A phenylalanine on a helix near the C-terminus stood out at this site, a flat, greasy ring in a neighbourhood rich in acidic side chains. It belonged to a phosphohydrolase from an unclassified Caudoviricetes phage, and the binder facing it was an antibody Fv.

The target sequence, possibly one domain of the protein: MQRDFIETWSGVNLYMPDPDPESILIEDIAHALSKVCRFAGHVDRFYSVAEHSIHVSYAVPPEHALQALLHDATEAYLCDIPTPFKRMIPAYAELEDNLWAVIAEKYGVPFKLHETVKLADRMLLLSERDALKEHSKRQWPAEYENHRRWEGFYEMNLTQEQTARVFLLRFAKLASGE

The starting antibody: VH: EVQLVESGGGLIQPGGSLRLSCVVSGFNLSTAIMSWIRQAPGKGLEWVSVIVTKYNILYADSVKGRFTISRDSSQNTLYLQMNSLRAEDTAVYYCARRYRRRFAWGQGTLVTVSS VL: DIQMTQSPSPLSASVGDRVTITCQASQDVEDALNWYQQKPGKAPKLLIHDATKLEAGVPSRFSGSGSGTDFTFTISSLQPEDIATYYCQQPLDRRVTFGGGTKVEIK

Co-folded model of the target and the binder:
């Protein structure tokens, strides 16, 4: 695969497909995720991957909270592609896995997502859809509608910059082991 | 070529303070994952501290509150400030750089805490 | 913290013998397992990373296997220069931990 890069917010070049862990900065992740929209923007108002990630970190047991906070961190560099379309692009999934492996290794979380993180992510998907798609209210197939919502969900109503700061504060608390 | 050279070890009495230095080359210290790992005489290896980012610094429970890891990228130097030293802190202290899951080690510097 | 239990300790063998050292983690560490060789007065030398991958320049008589919680380090034919203490290490989380070590001696 041909090697190429993106320039990050901090001015670092991140090369793919084999990213350098020393080019990955949590400040860049927080900044970028606060500006990446969920649902490809097909919601009533802006809702960031950063806000989603903060919520998922609270919806899991504390020992999995850091993995939960970081579970979508690859999207700081690769954007949020809808799952149905991602399945059509195997090379993109490989890039995402390569980048996740480096992020997970850097911040000391397992590569394999814990089942509580997967459950929380699914619960938040439904809570977010319910809150952010009020104008259509179309029902999804029963297999999706049967999943539990997370009752702790609320919209933070923060600016993108404030959301990035909240993400960093959450990271600092979880990463310190305090 | 990655190089790590520790210094600052020596003999110190219990309750004393000592600062270890690790001068590095061959990589960018400001973005590197840096660790201190120690080995008491005749014993195994024990992790002491790691600095990943300014938001992500960890200490072994046995040294938390007494030891401080820091770095000065302008001097290419990693530090370990050791306060309130105890006899059980006697060890060879290694500076280590982590890249992915691999570690590069310095030669170590001996700290002896004795009355 | 993830506890690493290493055996045997110590170990004596003859030149040419197959030597096997095991390492058990208290929880699943995936393939995040390193093996080190340490000779007296020297820093540890990384031989194997990610459970099975040899570092450049490491002789092929050294190998590693396993995943999850149970790992094995093997010297296929022990040589005199292999006298050392061997350590396993999990680098999965930021609080890395080491096995207690296995001192290998020649009879």
């Amino acid at each position: 695969m041909q090697r190429d890069f993106i320039e990050t917010w901090s001015g670092v070049n991140l090369y793919m497909p084999d990213p350098d862990p020393e080019s990955i900065l949590i400040e860049d992740i927080a900044h970028a995720l606060s500006k990446v929209c969920r649902f490809a923007g097909h919601v009533d108002r802006f809702y960031s991957v950063a806000e989603h990630s903060i919520h998922v970190s609270y919806a899991v047991p504390p020992e999995h909270a850091l993995q939960a906070l970081l579970h979508d961190a690859t999207e700081a560099y690769l954007c949020d592609i809808p799952t149905p379309f991602k399945r059509m692009i195997p090379a993109y999934a490989e890039l995402e896995d390569n980048l996740w492996a480096v992020i997970a290794e850097k911040y000391g979380v397992p590569f394999k997502l814990h089942e509580t993180v997967k459950l929380a992510d699914r619960m938040l998907l439904l809570s977010e859809r319910d809150a952010l798609k009020e104008h259509s209210k179309r029902q999804w197939p029963a297999e999706y509608e049967n999943h539990r919502r997370w009752e702790g969900f609320y919209e933070m109503n923060l600016t993108q910059e404030q959301t990035a700061r909240v993400f960093l504060l959450r990271f600092a608390k979880l990463a310190s082991g305090e | 070529e990655v190089q790590l050279v520790e210094s600052g070890g020596g003999l110190i009495q219990p309750g004393g303070s000592l600062r270890l230095s690790c001068v590095v080359s061959g990589f960018n210290l400001s973005t590197a994952i840096m660790s201190w790992i120690r080995q008491a005489p005749g014993k195994g290896l024990e992790w002491v501290s790691v600095i990943v980012t300014k938001y992500n610094i960890l200490y072994a429970d046995s040294v938390k509150g007494r030891f401080t890891i820091s770095r000065d990228s302008s001097q290419n130097t990693l530090y370990l400030q050791m306060n309130s030293l105890r006899a059980e802190d006697t060890a060879v202290y290694y500076c280590a750089r982590r890249y992915r899951r691999r570690f590069a080690w310095g030669q170590g510097t001996l700290v002896t805490v004795s009355s | 913290d993830i506890q690493m239990t290493q055996s045997p300790s110590p170990l004596s063998a003859s030149v040419g013998d197959r030597v096997t050292i095991t390492c058990q983690a208290s929880q699943d560490v995936e393939d995040a397992l390193n093996w080190y060789q340490q000779k007296p007065g020297k820093a540890p030398k990384l031989l194997i990373h990610d459970a099975t991958k040899l570092e450049a320049g490491v002789p092929s008589r050294f190998s590693g296997s396993g995943s999850g919680t149970d790992f094995t380090f093997t010297i296929s034919s022990l040589q005199p220069e292999d006298i050392a203490t061997y350590y396993c290490q999990q680098p999965l989380d930021r609080r890395v931990t080491f096995g207690g070590g296995t001192k290998v001696e020649i009879k």

All structures and binding effects here were computed, and only experiments could confirm them. Antibody residues carry VH or VL and are numbered sequentially along each chain, while unlabelled residues are the target's.

That phenylalanine was F171, and CDR-H2 lay against it. CDR-H3 faced the acidic D18, D20, E22 and E105, and the light chain covered the stretch from Y107 to K112. Each design was built from, and compared with, the best one so far, called the parent.

The first design combined VH L58R and VH R97L. The leucine had rested against S176, and the arginine had formed a salt bridge with E22. The pair was flagged as probably far looser than the parent, and no reliable binding pose emerged. Removing a charge pair or pushing a long cation into a small contact could each have hurt, but the two were not tested apart.

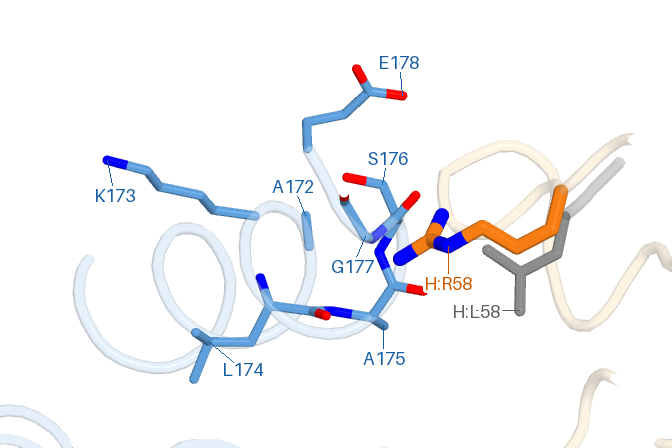
VH L58R laid onto the parent's pose near target A175, S176 and G177, with the old side chain in gray, the new one in orange and the target's residues in blue. Dashes in these pictures mark polar contacts in a single prediction; a bond that most other predictions lack is treated as absent in the text.

VH T31G and VH R100S came next. The threonine had leaned on E22, while the arginine had paired with D18 and lain against P21 and V102. Predicted binding trailed the parent's by a wide margin, and the complex could not be placed with confidence. Both mutations shortened side chains, and serine has neither the charge nor the reach to pair with D18 as arginine did.

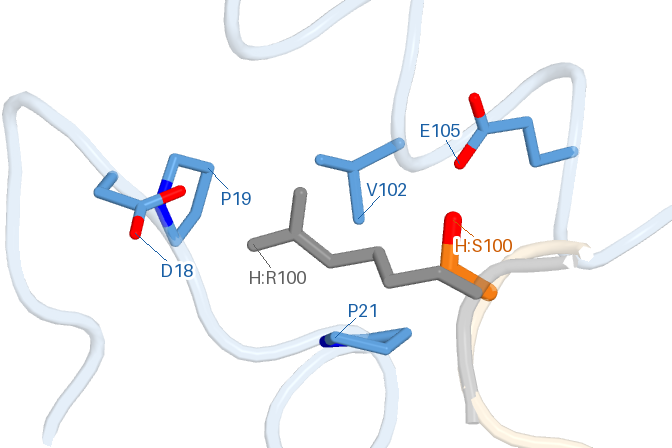
VH R100S overlaid on the parent's pose, with target D18, P21 and V102.

Three conservative mutations followed: VH Y55F, VH Y99F and VL L92I. VH Y55 had nestled against I26, E27, F171 and A172, VH Y99 had hydrogen-bonded to D20 and covered D20 and P21, and VL L92 had touched P110. Under these mutations, the modelled interface became much weaker, with no dependable pose. Phenylalanine lacks tyrosine's hydroxyl, so a lost bond to D20 was one plausible cause, though any of the three could have contributed.

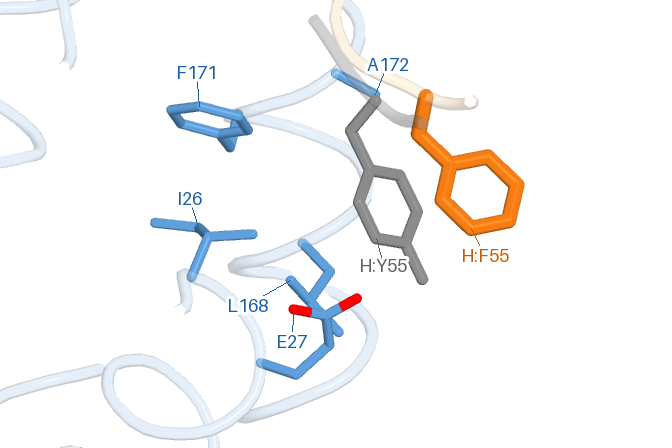
VH Y55F superimposed on the parent's pose, among target I26, E27, F171 and A172.

VH Y55R changed only the tyrosine that lay across I26, E27, F171 and A172. Predicted affinity went down sharply, and no convincing complex formed. Arginine might in principle pair with E27, but most of this patch is nonpolar, and a flexible, charged chain was probably a poor substitute for a broad ring.

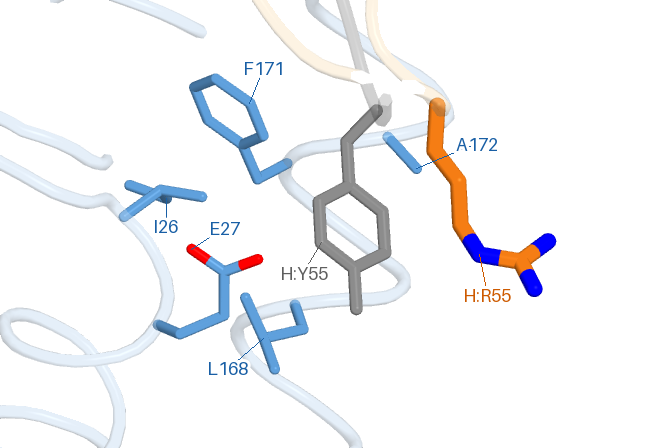
VH Y55R set onto the parent's pose, facing target I26, E27, L168 and F171.

In CDR-L3, VL D93G was paired with VL R94Q. The aspartate had only grazed G108, while the arginine had lain along Y107, G108 and A175 and hydrogen-bonded to the A175 backbone. This design was flagged as probably tighter, and it became the parent. VL Q94 stayed against Y107 and G108 but bonded to the backbone of K106, and VL G93 made no lasting contact. Elsewhere, VH I33 eased off K106, and VL E30 lost its contact with P110 and its bond to the F111 backbone. A neutral amide may have suited the exposed backbone here better than arginine, although dropping the aspartate could also have mattered.

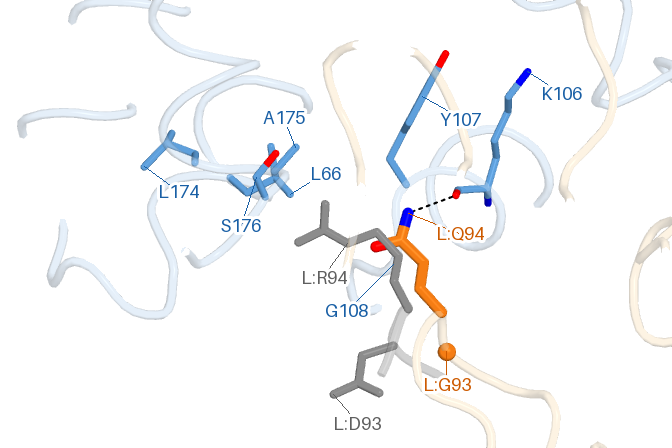
VL R94Q and VL D93G beside target K106, Y107, G108 and A175.

VH T53Y enlarged a threonine that had just brushed Y107 and F171. Modelled binding fell far behind the parent's, and no trustworthy pose was found. The likeliest explanation was that a large ring did not fit where the small side chain had already reached the target.

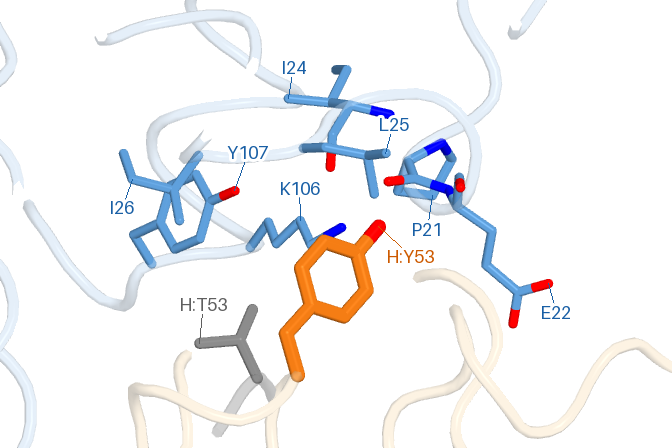
VH T53Y placed on the parent's pose, near target L25, I26 and Y107.

VH Y55I and VL Q94N altered the tyrosine on the F171 patch and the glutamine on K106, Y107 and G108. With them, the computed interface became weaker. VH I55 still met I26, F171 and A172 but no longer reached E27. VL N94 kept the bond to the K106 backbone but lost the packing on Y107 and G108, and VH N56 lost a bond to the A175 backbone. Each replacement preserved some of the old chemistry while covering less surface, which probably explained the decline.

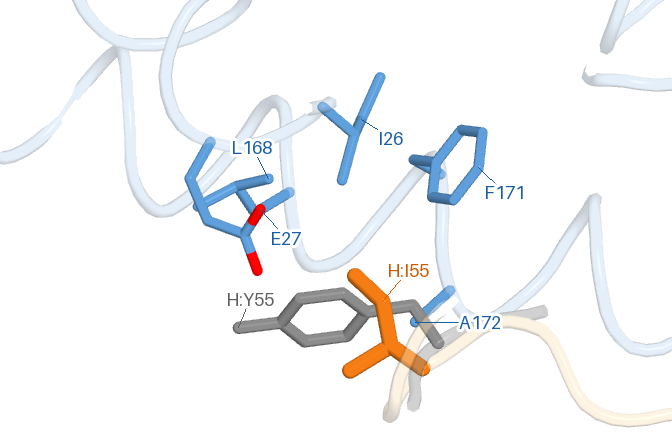
VH Y55I with target I26, E27, F171 and A172.

VH I33R and VL L92I changed two residues that by then made only glancing contact, the first with E22 and K106 and the second with E105. Predicted affinity dropped steeply, leaving no reliable pose. The arginine may have been too bulky, or too close to the positive K106, but the branched isoleucine could not be ruled out.

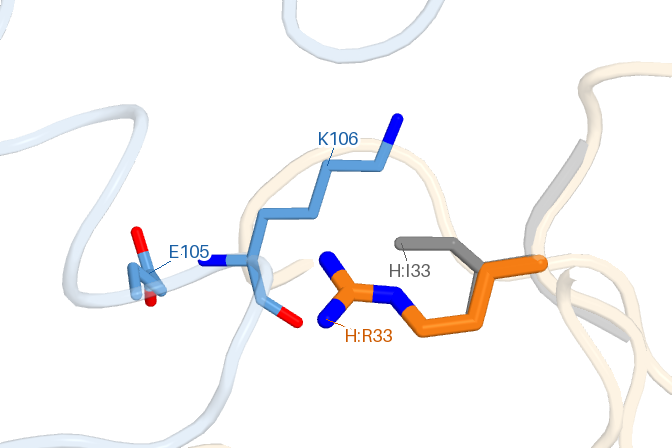
VH I33R laid over the parent's pose, next to target E105 and K106.

Another design brought together VH L58I, VH R100K and VL L92D. VH L58 had skimmed A175, S176 and G177, and VL L92 had skimmed E105. VH R100 had paired with D18, bonded to the P19 backbone and rested on P21. The trio was flagged as probably much looser, and its placement was uncertain. Lysine keeps the charge but lacks arginine's flat, multi-donor head, and the new aspartate may have been repelled by E105. Neither idea was tested alone.

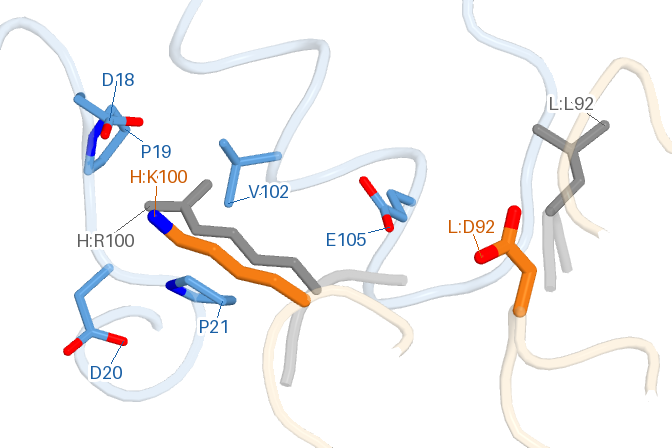
VH R100K and VL L92D, with target D18, P19, P21 and E105.

VH I33T was a lone mutation at the isoleucine that lightly touched E22 and K106. Its predicted binding surpassed the parent's, and it was carried forward. The threonine only brushed E22, but nearby VH T31 gained a contact with L25. A smaller, polar residue may have let CDR-H1 settle against this charged surface, which would also fit the poor showing of the design with a bulky arginine here.

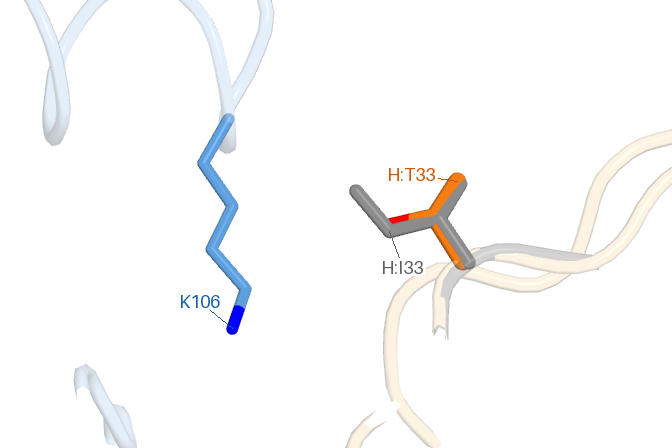
VH I33T beside target K106.

VH T53D revisited the threonine at the edge of Y107 and F171. Under this mutation, the modelled interface became neither stronger nor weaker, so the parent stayed. The aspartate lightly touched I26, Y107 and F171. VH T31 gained a bond to the E22 backbone, while VH N56 lost its bond to the A175 backbone and VL Q94 slipped off G108. These shifts may have cancelled out, and the position seemed to accept a small charged residue more readily than a large ring.

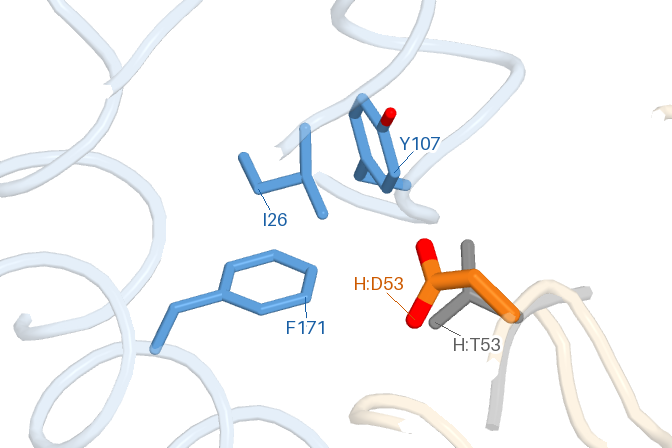
VH T53D near target I26, Y107 and F171.

VH T53D was then combined with VH Y99H and VL G93S. The threonine had sat beside Y107 and F171, the tyrosine had bonded to D20 and covered D20, P21 and E22, and the glycine had made no stable contact. Predicted affinity went up, and all three mutations passed into the new parent. VH H99 kept the bond to D20 and the packing on P21 and E22, while VH D53 and VL S93 made only light contacts. VH T31 bonded to the E22 backbone, and VH R98 and VH R101 gained backbone hydrogen bonds with E105. In exchange, VH T31 left L25, VH V52 left Y107, and VH N56 lost its A175 bond. Because VH T53D alone had been neutral, the gain probably needed at least one of its companions. Histidine, a compact ring that can still hydrogen-bond, may have helped CDR-H3 sit closer.

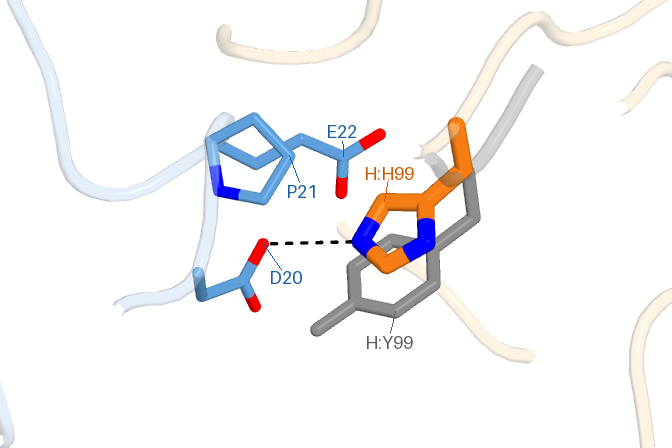
VH Y99H against target D20, P21 and E22.

VL V29I and VL P91V changed residues with no steady hold on the target. The pair was flagged as probably indistinguishable from the parent and was not kept. Neither new side chain engaged the target, but CDR-H3 rearranged. VH R98 let go of E105, and VH R100 and VH R101 paired with it instead, with VH R100 also trading its P19 bond for contact with V102. The arginines seemed able to share this glutamate in more than one way.

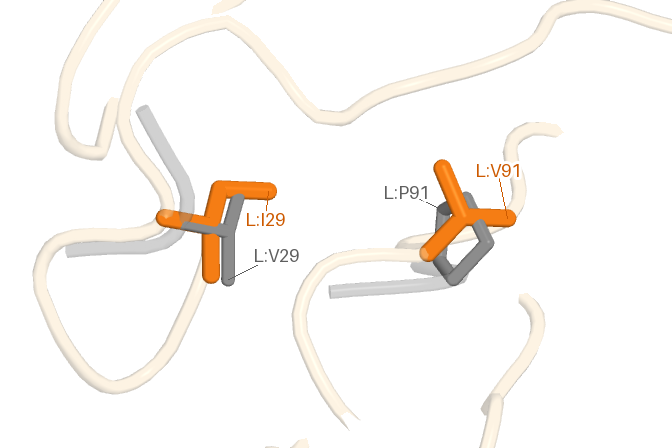
VL V29I and VL P91V, with no target residue close enough to be drawn.

VH Y55V and VL E30Y came together. The tyrosine had spanned I26, E27, L168, F171 and A172, while the glutamate had lain against P110 and F111 and bonded to the backbones of F111 and K112. Computed binding trailed the parent's badly. VH V55 reached only F171 and A172, and VL Y30 made no lasting contact. VL L92 left P110, VH R98 lost its E105 backbone bond, and VH D53 bonded to Y107 but came close to the like-charged E27. Valine was probably too small for the patch, and tyrosine could not mimic a carboxylate accepting backbone hydrogen bonds, though the damage could not be apportioned.

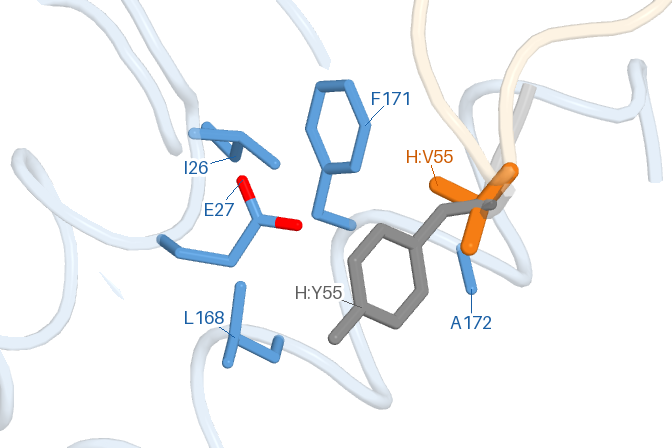
VH Y55V with target I26, E27, L168, F171 and A172.

VH A32Q, VH N56F and VH H99N touched all three heavy-chain loops. The alanine had grazed E22, the asparagine had rested on A175, and the histidine had bonded to D20 and covered P21 and E22. With these mutations, the predicted interface held about the same strength, and the parent remained. VH Q32 bonded to E22, and VH F56 spread over Y107, F171 and A175. However, VH N99 only brushed P21, the VH R97 salt bridge and VH T31 backbone bond with E22 disappeared, and the contacts around E105 shifted again. Better nonpolar packing may have offset the looser grip on the acidic stretch.

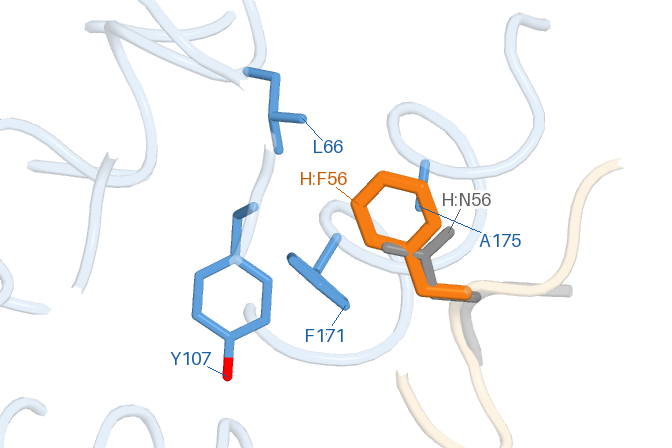
VH N56F beside target Y107, F171 and A175.

VH Y55Q, VH R98Y and VH R100Y replaced the tyrosine on the F171 patch, the arginine bound to E105, and the arginine holding D18, P19 and P21. Predicted affinity fell heavily, and no credible pose remained. The design took away a ring from a nonpolar surface and positive charges from an acidic one, and either loss might have been enough.

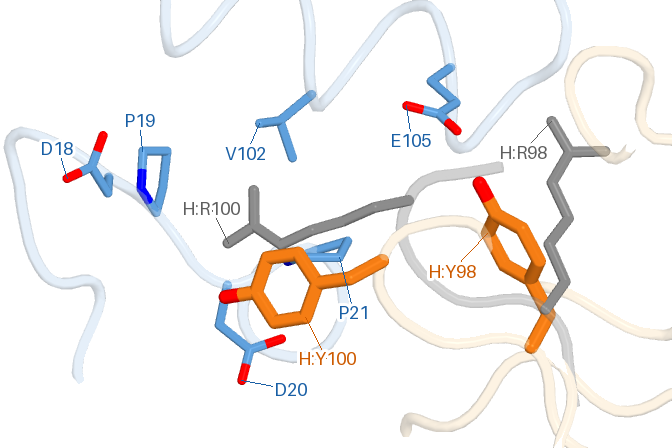
VH R100Y and VH R98Y mapped onto the parent's pose, with target D18, P19, P21 and E105.

The best design overall was therefore the one that introduced VH H99. Relative to the start, it carried VH I33T, T53D and Y99H and VL D93S and R94Q. Its predicted binding was far better than the starting antibody's, and its interface was modelled with confidence.

Its sequence: VH: EVQLVESGGGLIQPGGSLRLSCVVSGFNLSTATMSWIRQAPGKGLEWVSVIVDKYNILYADSVKGRFTISRDSSQNTLYLQMNSLRAEDTAVYYCARRHRRRFAWGQGTLVTVSS VL: DIQMTQSPSPLSASVGDRVTITCQASQDVEDALNWYQQKPGKAPKLLIHDATKLEAGVPSRFSGSGSGTDFTFTISSLQPEDIATYYCQQPLSQRVTFGGGTKVEIK

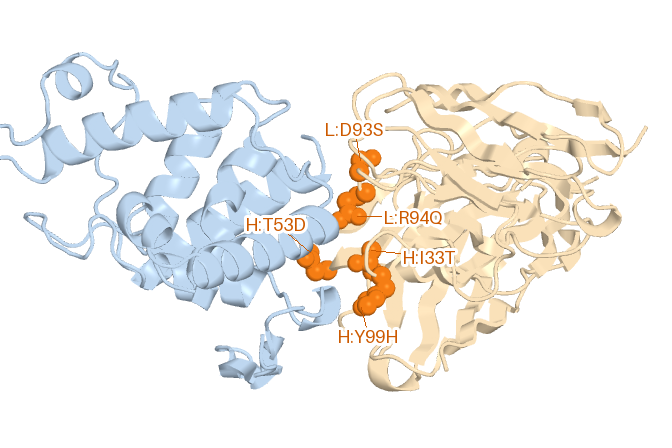
The whole final complex, with the target in pale blue, the antibody in pale orange and side chains that differ from the start as orange spheres.

Against this target, the predictions favored a tyrosine at VH 55, spread over I26, E27, L168, F171 and A172. Every design that replaced it fared worse, although only the arginine swap was tested alone. They also favored an arginine-rich CDR-H3 for the acidic surface, especially VH R100 at D18, with VH R97 at E22 and VH R98 and VH R101 around E105. At VH 99, the best design used a hydrogen-bonding ring to reach D20 and cover P21. On the light chain, the favored residues were glutamate at VL 30 for the F111 and K112 backbone, and glutamine at VL 94, long enough to bond to the K106 backbone while lying on Y107 and G108.

At the margins, the predictions favored small polar residues, such as threonine at VH 33 and threonine or aspartate at VH 53. They argued against bulk at those positions, against shrinking or charging VH 55, and against stripping arginines from CDR-H3. The leucines at VH 58 and VL 92 also looked safer left alone, though they were only ever changed alongside other residues.